# Substitutions in a minibinder against a DUF2294 family protein

The target is a DUF2294 family protein from a candidate division KSB1 bacterium.

Target sequence: MLAFFFDPAEWSAEMSNSKTNLEQKISALVADFLEQQLGEHAGSVETFLSGNLATVYARDCFSPGEQALASNETDWRLFHQFKSQQFDSVKFLLKERLEEITGCEVCDIVSAIGPNGMRFEVFTLKKNIDN

Starting minibinder sequence: SKKQKYEFKLENGNDSLELEIIDGEDEKKFTFRIKVDGKTITLIIIYDKKTKTYKIAIIDEDGNKVEFEIKEQ

The two are predicted to dock like this:
């Protein structure tokens, strides 16, 4: 009945053929969110879906001064904490827009900053009640 | 090889993020353990020093997995 929901094997085959329209929409939405709410002009944003797990990868988001902070472990911890709190203050806007385009409830979104200025937004999608 | 571990905890309740870094001769591995809404998500980033390539994996407790590669240059 809901055969269009991906399972691991079916997901791999479909993902190998193309980036899905939904992944492209999520990437565009997150790029706009980063720019409008955080002033971050990502060089690229890419979204990967696997079952209900969503990962958004954004690169080249940070200014040169911010990137310099990320190269020092002490400064990196403070930078990450600040960016996490900044993201938390506005993440409800991203959650709302994600729910509009996916038709699913979005669980809490976690922002992680990796090496070399990598930015990850990780969340899960739940089937909406009463759909 | 050199192992570095440091922890960073988000201050919004019971959510947490831990980071472990293992810097080896041929690769550097970053492991993020993320706990949110009672679930654990693991983000692994492996940098291959010879090919200058990042391999990224994201894994949740339900067996969902995302993997991809990014060349540094």

All structures and binding outcomes described here are computed predictions rather than measurements.

## F8L and L43F

In the F8L/L43F candidate, the binder's predicted hold on the target is weaker than that of the starting design, which remains the baseline. Binder F8, on strand 1, rests against target R77 and H80, and binder L43, on strand 4, meets target F120. The candidate cannot be placed reliably on the target. Losing the ring at position 8 or crowding position 43 could be responsible.

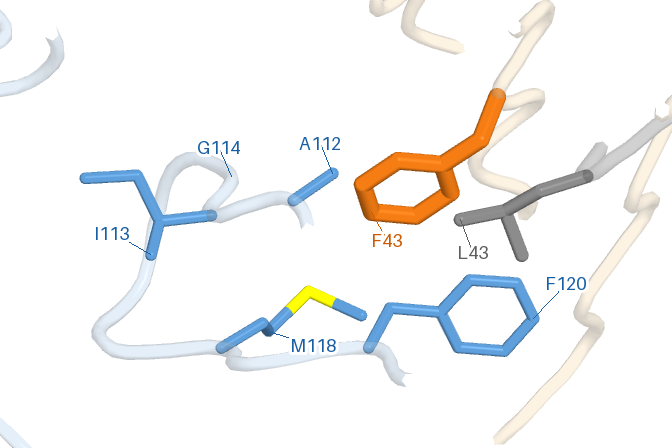
L43F near target M118 and F120, with the old side chain in gray, the new one in orange and target residues in blue. In every panel, a dashed line is a polar contact in that particular model; the discussion ignores those that don't recur across predictions.

## F8Y and Y54I

Were the binder to take on F8Y and Y54I, the expected result would be weaker binding, so neither is kept. F8Y adds a hydroxyl to the ring beside target R77 and H80. Y54I removes the strand 5 ring that lies against target P115 and M118. Aromatic faces pair well with proline, which may matter here, but the new pose is too uncertain to tell.

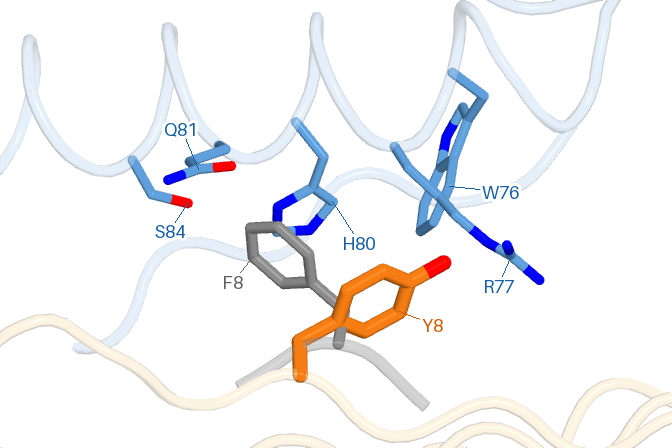
F8Y beside target R77, H80 and Q81, with the candidate laid onto the earlier design's pose.

## I58V and V66I

The modelled grip of the I58V/V66I candidate tightens greatly, and it becomes the baseline. On strand 6, binder V66 touches only target F48, whereas I66 also reaches L49, S50, L53, A54 and T55. On strand 5, the smaller V58 keeps target T55 and adds L53. Binder D60 also gains target L53, while binder F32 loses target I113. Trimming one side chain and extending the other plausibly improves the fit to these target strands, though neither substitution is tested alone.

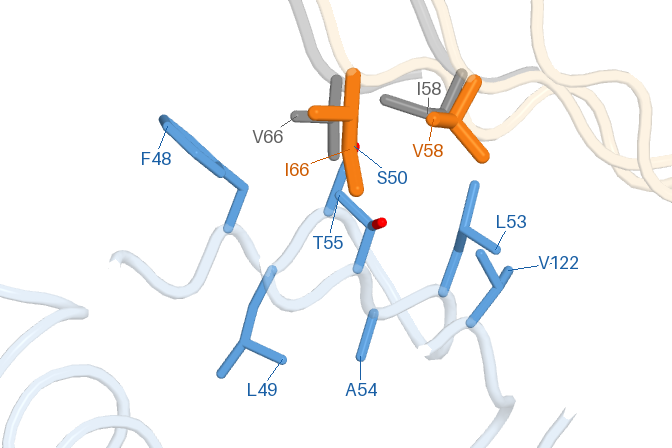
V66I and I58V against target F48, L49, S50, L53, A54 and T55.

## F32V and D60E

For F32V with D60E, the computed consequence for complex formation is a large loss, and the baseline stands. Binder F32, on strand 3, contacts target W76 and A112, and binder D60, on strand 5, contacts target L53. No dependable pose emerges for the candidate. Valine may leave a gap where the ring sat, or the longer glutamate may fit poorly beside the target leucine.

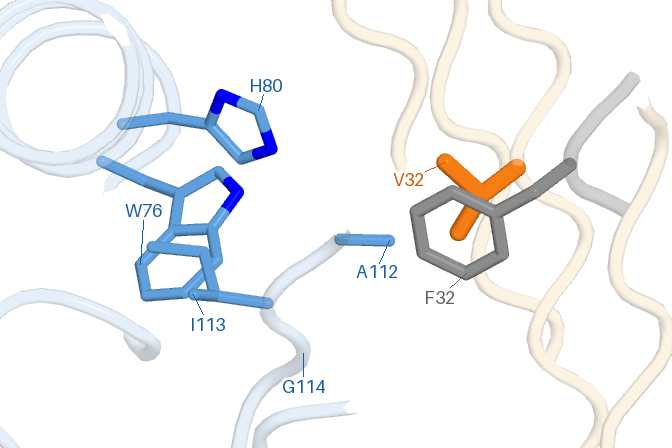
F32V among target W76, H80 and A112.

## D37N and N64I

The predicted verdict on D37N with N64I is strongly detrimental, and both are dropped. Binder loop residue D37 only grazes target C107 and D108. Binder N64, on strand 6, lies against target S50 and L53 and hydrogen bonds to N52. An isoleucine side chain cannot make that bond, a possible cause, although the candidate's placement is unresolved.

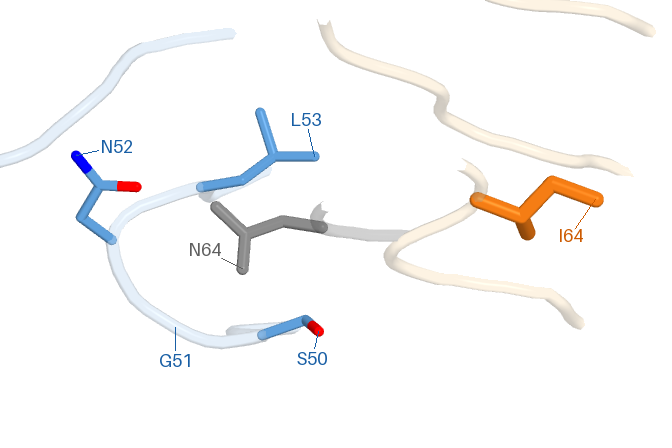
N64I near target S50, N52 and L53, with the candidate laid onto the earlier design's pose.

## D60F and K65Q

Once D60F and K65Q are introduced, the design is predicted to become a much weaker binder, so the baseline holds. Binder F60 keeps target L53 and adds S50, but Q65, on strand 6, lacks the backbone hydrogen bond that K65 makes to target S50. The pose shifts, and binder F32, V58 and N64 lose target W76, L53 and S50, respectively, despite gains elsewhere. Glutamine has the same backbone groups as lysine, so the missing bond suggests a displaced strand.

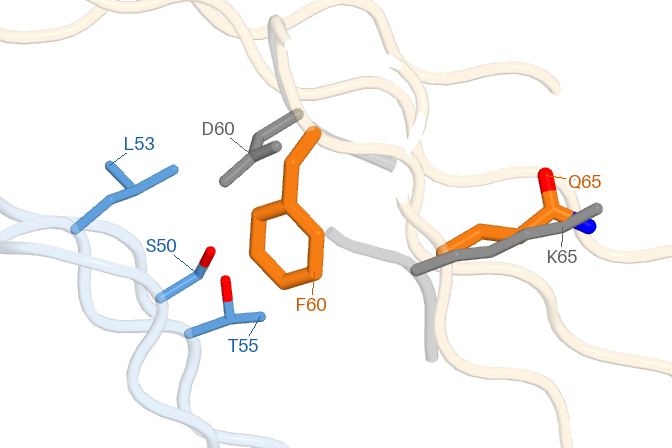
D60F and K65Q near target S50, L53 and T55, with the old binder laid onto the new pose.

## D37M and I66A

In the D37M/I66A candidate, the modelled hold on the target is far weaker, and the pair is discarded. Its contacts cannot be assigned with confidence. Alanine is probably too short to replace binder I66 across the target patch around F48 and L53. That seems a likelier cause than the change at the peripheral binder D37, but the two are not separated.

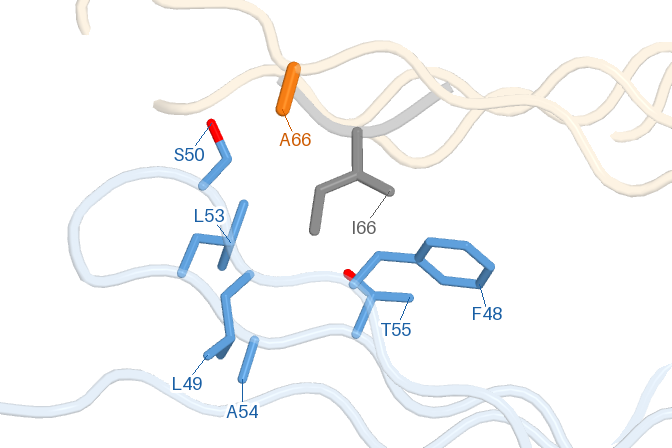
I66A facing target F48, S50, L53 and T55.

## F30I and F68Y

Adopting F30I and F68Y would bring a large predicted loss of binding, so the baseline is retained. Binder F30, on strand 3, sits against target P115, whereas I30 has no lasting partner. Binder F68, on strand 6, belongs to an aromatic cluster with target F48, Y57 and F120. In the shifted pose, Y68 instead meets target H80 and A112 and hydrogen bonds to the I113 backbone. That bond apparently cannot make up for the original ring contacts.

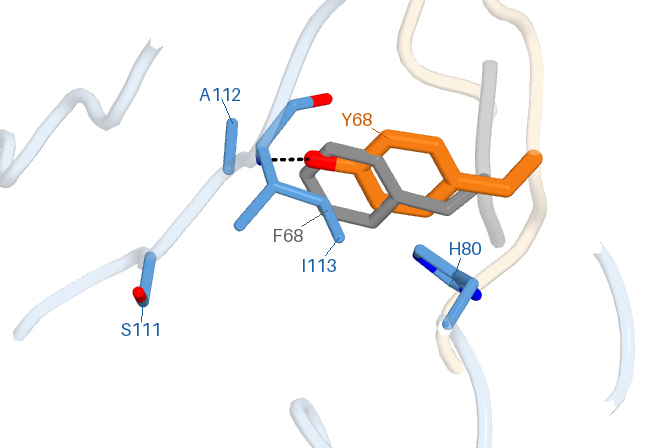
F68Y near target H80, A112 and I113, with the old binder laid onto the new pose.

## N12R and D15Y

The computed grip of the N12R/D15Y candidate loosens sharply, and neither loop substitution is kept. Binder N12 hydrogen bonds to target D88, while R12 forms a salt bridge with it and touches target Q85. D15Y removes a negative charge near target D108 but supplies no stable contact, and binder I41 loses target L53. Much of this looks favorable, so the contacts do not explain so large a loss.

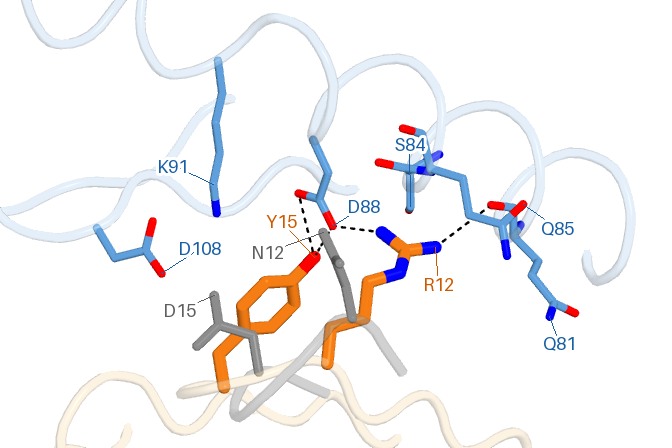
N12R and D15Y near target Q85, D88 and D108.

## Y54F and F68L

Y54F and F68L together carry a large predicted cost to complex formation, leaving the baseline in place. Y54F removes the hydroxyl from the ring beside target P115 and M118. F68L removes the ring that meets target F48, Y57 and F120. Leucine may fill that aromatic site poorly, but there is no trustworthy pose to confirm it.

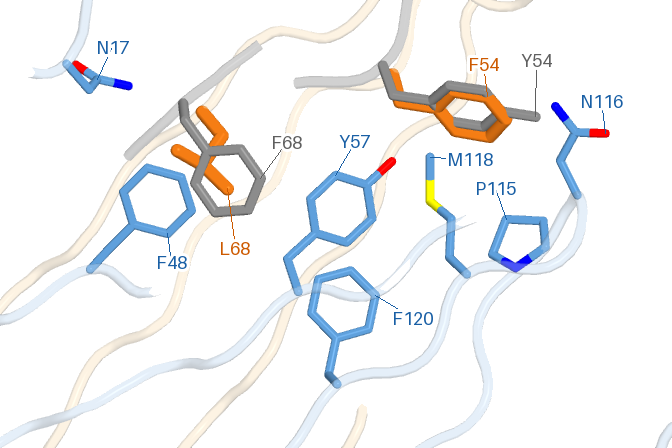
F68L and Y54F with target F48, Y57, P115, M118 and F120.

## K9E and D60N

The K9E/D60N candidate is predicted to be beneficial and becomes the baseline. Binder loop residue K9 has no persistent contact, whereas E9 makes a backbone hydrogen bond to target Q81. Binder N60 keeps target L53 and adds a hydrogen bond to N52, perhaps because an amide can donate as well as accept. Binder E11 also gains a backbone bond to target D88, and binder Y54 a hydrogen bond to target N116. Either substitution, or both, could account for the gain.

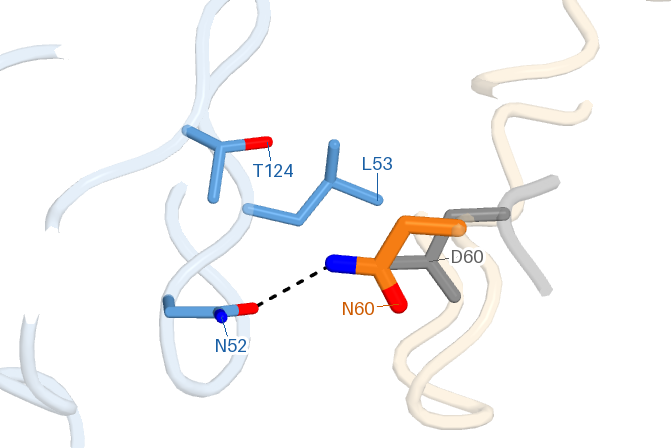
D60N beside target N52, L53 and T124.

## E11H and F68Y

With E11H and F68Y in place, the design is expected to bind far more weakly, and both are set aside. In the baseline, binder loop residue E11 touches target D88 and forms a backbone bond with it, while binder F68 meets target F48 and Y57. The candidate has no well-defined pose. This second loss involving F68Y suggests that a hydroxyl suits the aromatic site poorly, although each case includes another substitution.

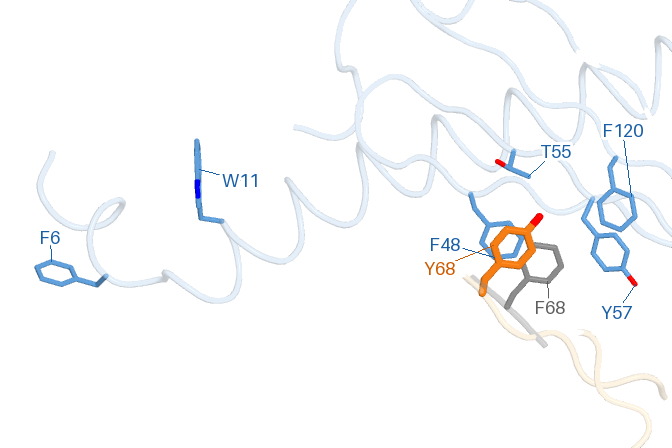
F68Y among target F48, T55, Y57 and F120.

## Y6D and E9N

In the Y6D/E9N candidate, the predicted hold is much weaker, so the baseline stays. Binder Y6, on strand 1, lies against W76 and R77 of a target helix. D6 gives up that packing and puts a negative charge near target E73, where repulsion is likely. The backbone bonds from binder positions 9 and 11 to target Q81 and D88 also disappear. New contacts, including a salt bridge from binder D15 to target K91, apparently do not compensate.

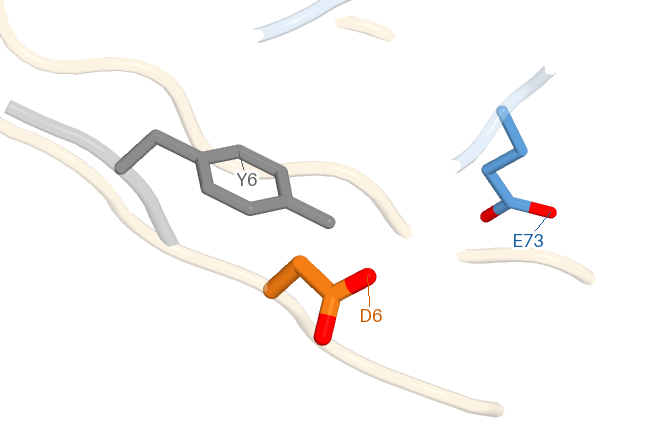
Y6D near target E73, with the old binder laid onto the new pose.

## D15N and R33Y

Were the binder to take on D15N and R33Y, the computed result would be improved binding, and both enter the baseline. Binder D15 places a like charge near target D108, whereas the neutral, similarly sized N15 hydrogen bonds to it. Binder position 33, on strand 3, has no consistent target contact before or after, and binder Y6 loses target W76. Exchanging repulsion for a hydrogen bond is the most visible explanation, but an indirect contribution from R33Y remains possible.

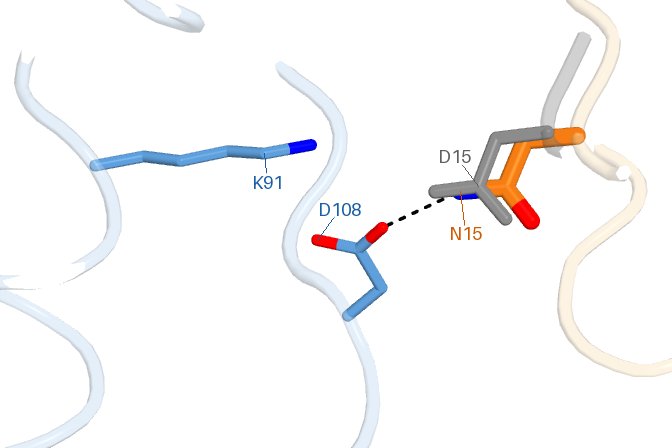
D15N with target K91 and D108.

## V36A and A57I

The modelled grip of the V36A/A57I candidate neither tightens nor loosens appreciably, and the baseline is unchanged. On strand 3, binder A36 touches target D108 just as V36 does. On strand 5, binder A57 contacts target F6, but I57 does not. Binder D37 gains contact with target C107 and a hydrogen bond to the D108 backbone, while approaching that residue's negative charge. These effects may cancel.

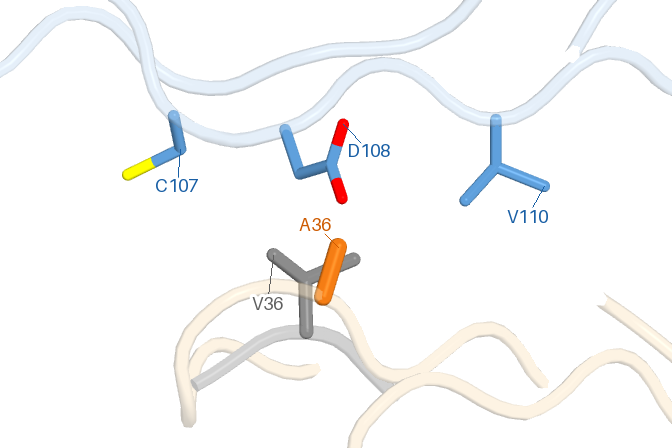
V36A beside target C107, D108 and V110.

## E11K and E67W

For E11K with E67W, the predicted consequence for complex formation is essentially none, and neither is carried forward. Binder K11 keeps the backbone bond to target D88, sheds the like charge, touches target Q85 and hydrogen bonds to S89. On strand 6, binder E67 lies against target F6 and near E10, while W67 meets target W11 and E14. The contacts do not explain why relieving these charge pairings brings no benefit.

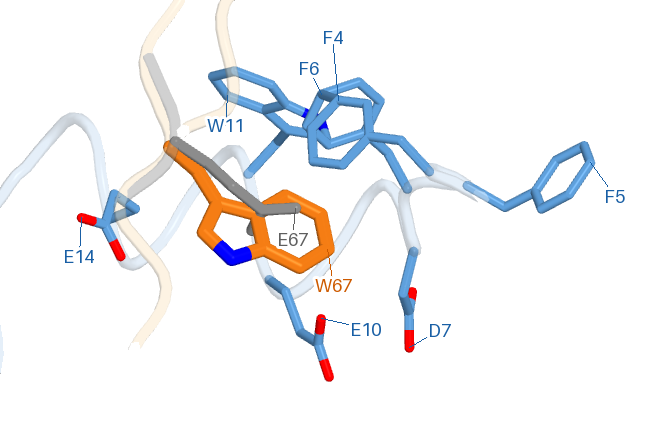
E67W near target F6, E10, W11 and E14.

## V58M and K65L

The computed verdict on V58M with K65L is strongly detrimental, and the baseline stands. The binder adopts a different pose, in which position 58 leaves target L53 and T55 for W76 and position 65 loses its backbone bond to target S50. Methionine may be too long for the space that valine occupies, though K65L could also unsettle strand 6.

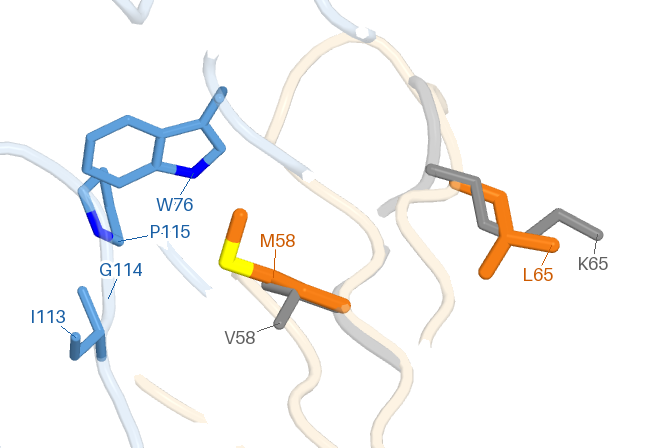
V58M and K65L with target W76, I113 and P115, the old binder laid onto the new pose.

## K28R and I70F

Once K28R and I70F are introduced, the design is predicted to bind about as tightly as before, so neither is adopted. Binder K28, on strand 3, forms a salt bridge with target E73 that R28 does not maintain. On strand 6, binder F70 meets target Y57 and M118 as I70 does. The salt bridge may contribute little, or the larger ring may offset its loss.

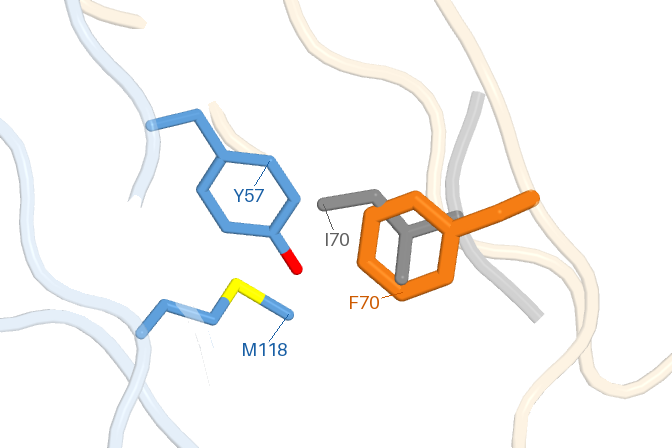
I70F against target Y57 and M118.

## K65V and I66T

In the K65V/I66T candidate, the expected hold on the target is far weaker, and the pair is rejected. Binder V65 lacks the backbone bond to target S50, and T66 retains none of the contacts that I66 makes around target F48 and L53. The pose shifts, and the backbone bonds from binder E9 and E11 are lost too. The smaller, polar threonine probably suits this largely hydrophobic patch poorly, although K65V may share responsibility.

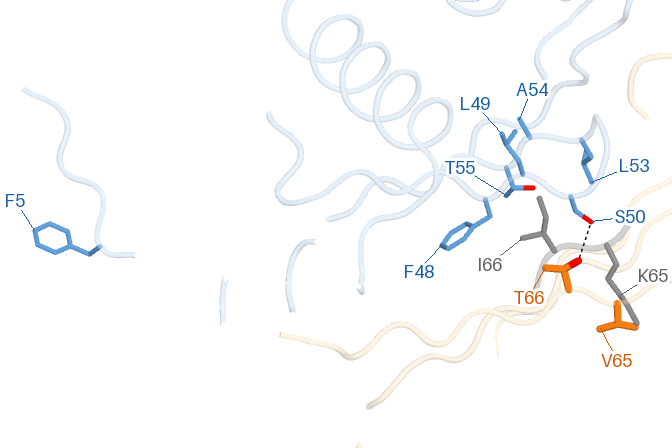
I66T and K65V near target F48, L49, S50, L53 and A54.

## The design with K9E, D15N, R33Y, I58V, D60N and V66I

The best design overall combines these substitutions. It is predicted to bind far better than the starting design, and its interface is modelled with confidence.

Final sequence: SKKQKYEFELENGNNSLELEIIDGEDEKKFTFYIKVDGKTITLIIIYDKKTKTYKIAVINEDGNKIEFEIKEQ

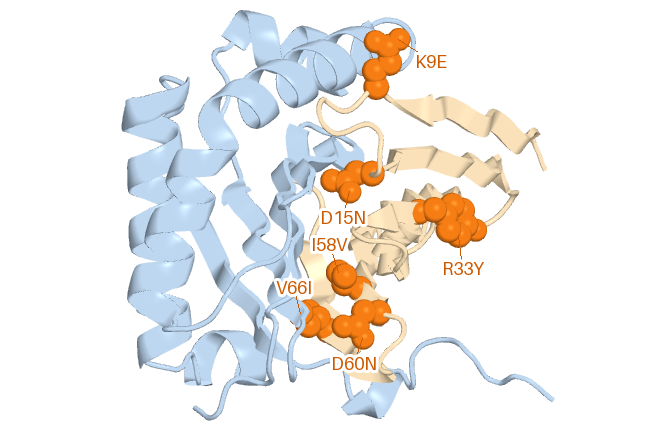
The whole final complex, with the target in pale blue, the binder in pale orange and the side chains that differ from the start as orange spheres.

## What the predictions favor against this target

The predictions favor a hydrophobic binder sheet closely fitted to the target's strands. The largest gain comes with valine at binder position 58 and isoleucine at 66, which together cover target F48, L53 and T55. Binder L43, I45 and I56 extend this surface over target F120. Aromatic side chains appear preferred at binder positions 6, 8 and 32 along the target helix bearing R77 and H80, and at 30 and 54 beside target P115. Phenylalanine appears best at binder position 68, against target F48 and Y57.

Around this core, the predictions favor neutral hydrogen-bonding groups: asparagine at binder positions 60 and 64 for target N52, and at 15 for target D108. They also favor preserving the backbone bonds from binder positions 9, 11 and 65 to target Q81, D88 and S50. Every candidate that replaces binder K65 loses its bond and fares far worse, whereas positions 28, 36, 57, 67 and 70 tolerate the substitutions tried.

The binder changes to avoid appear to be a small or polar residue at 66, a long one at 58, an acid at 6 near target E73, tyrosine at 68 and removal of the interface rings. Because every candidate carries two substitutions, these preferences for single positions remain inferences.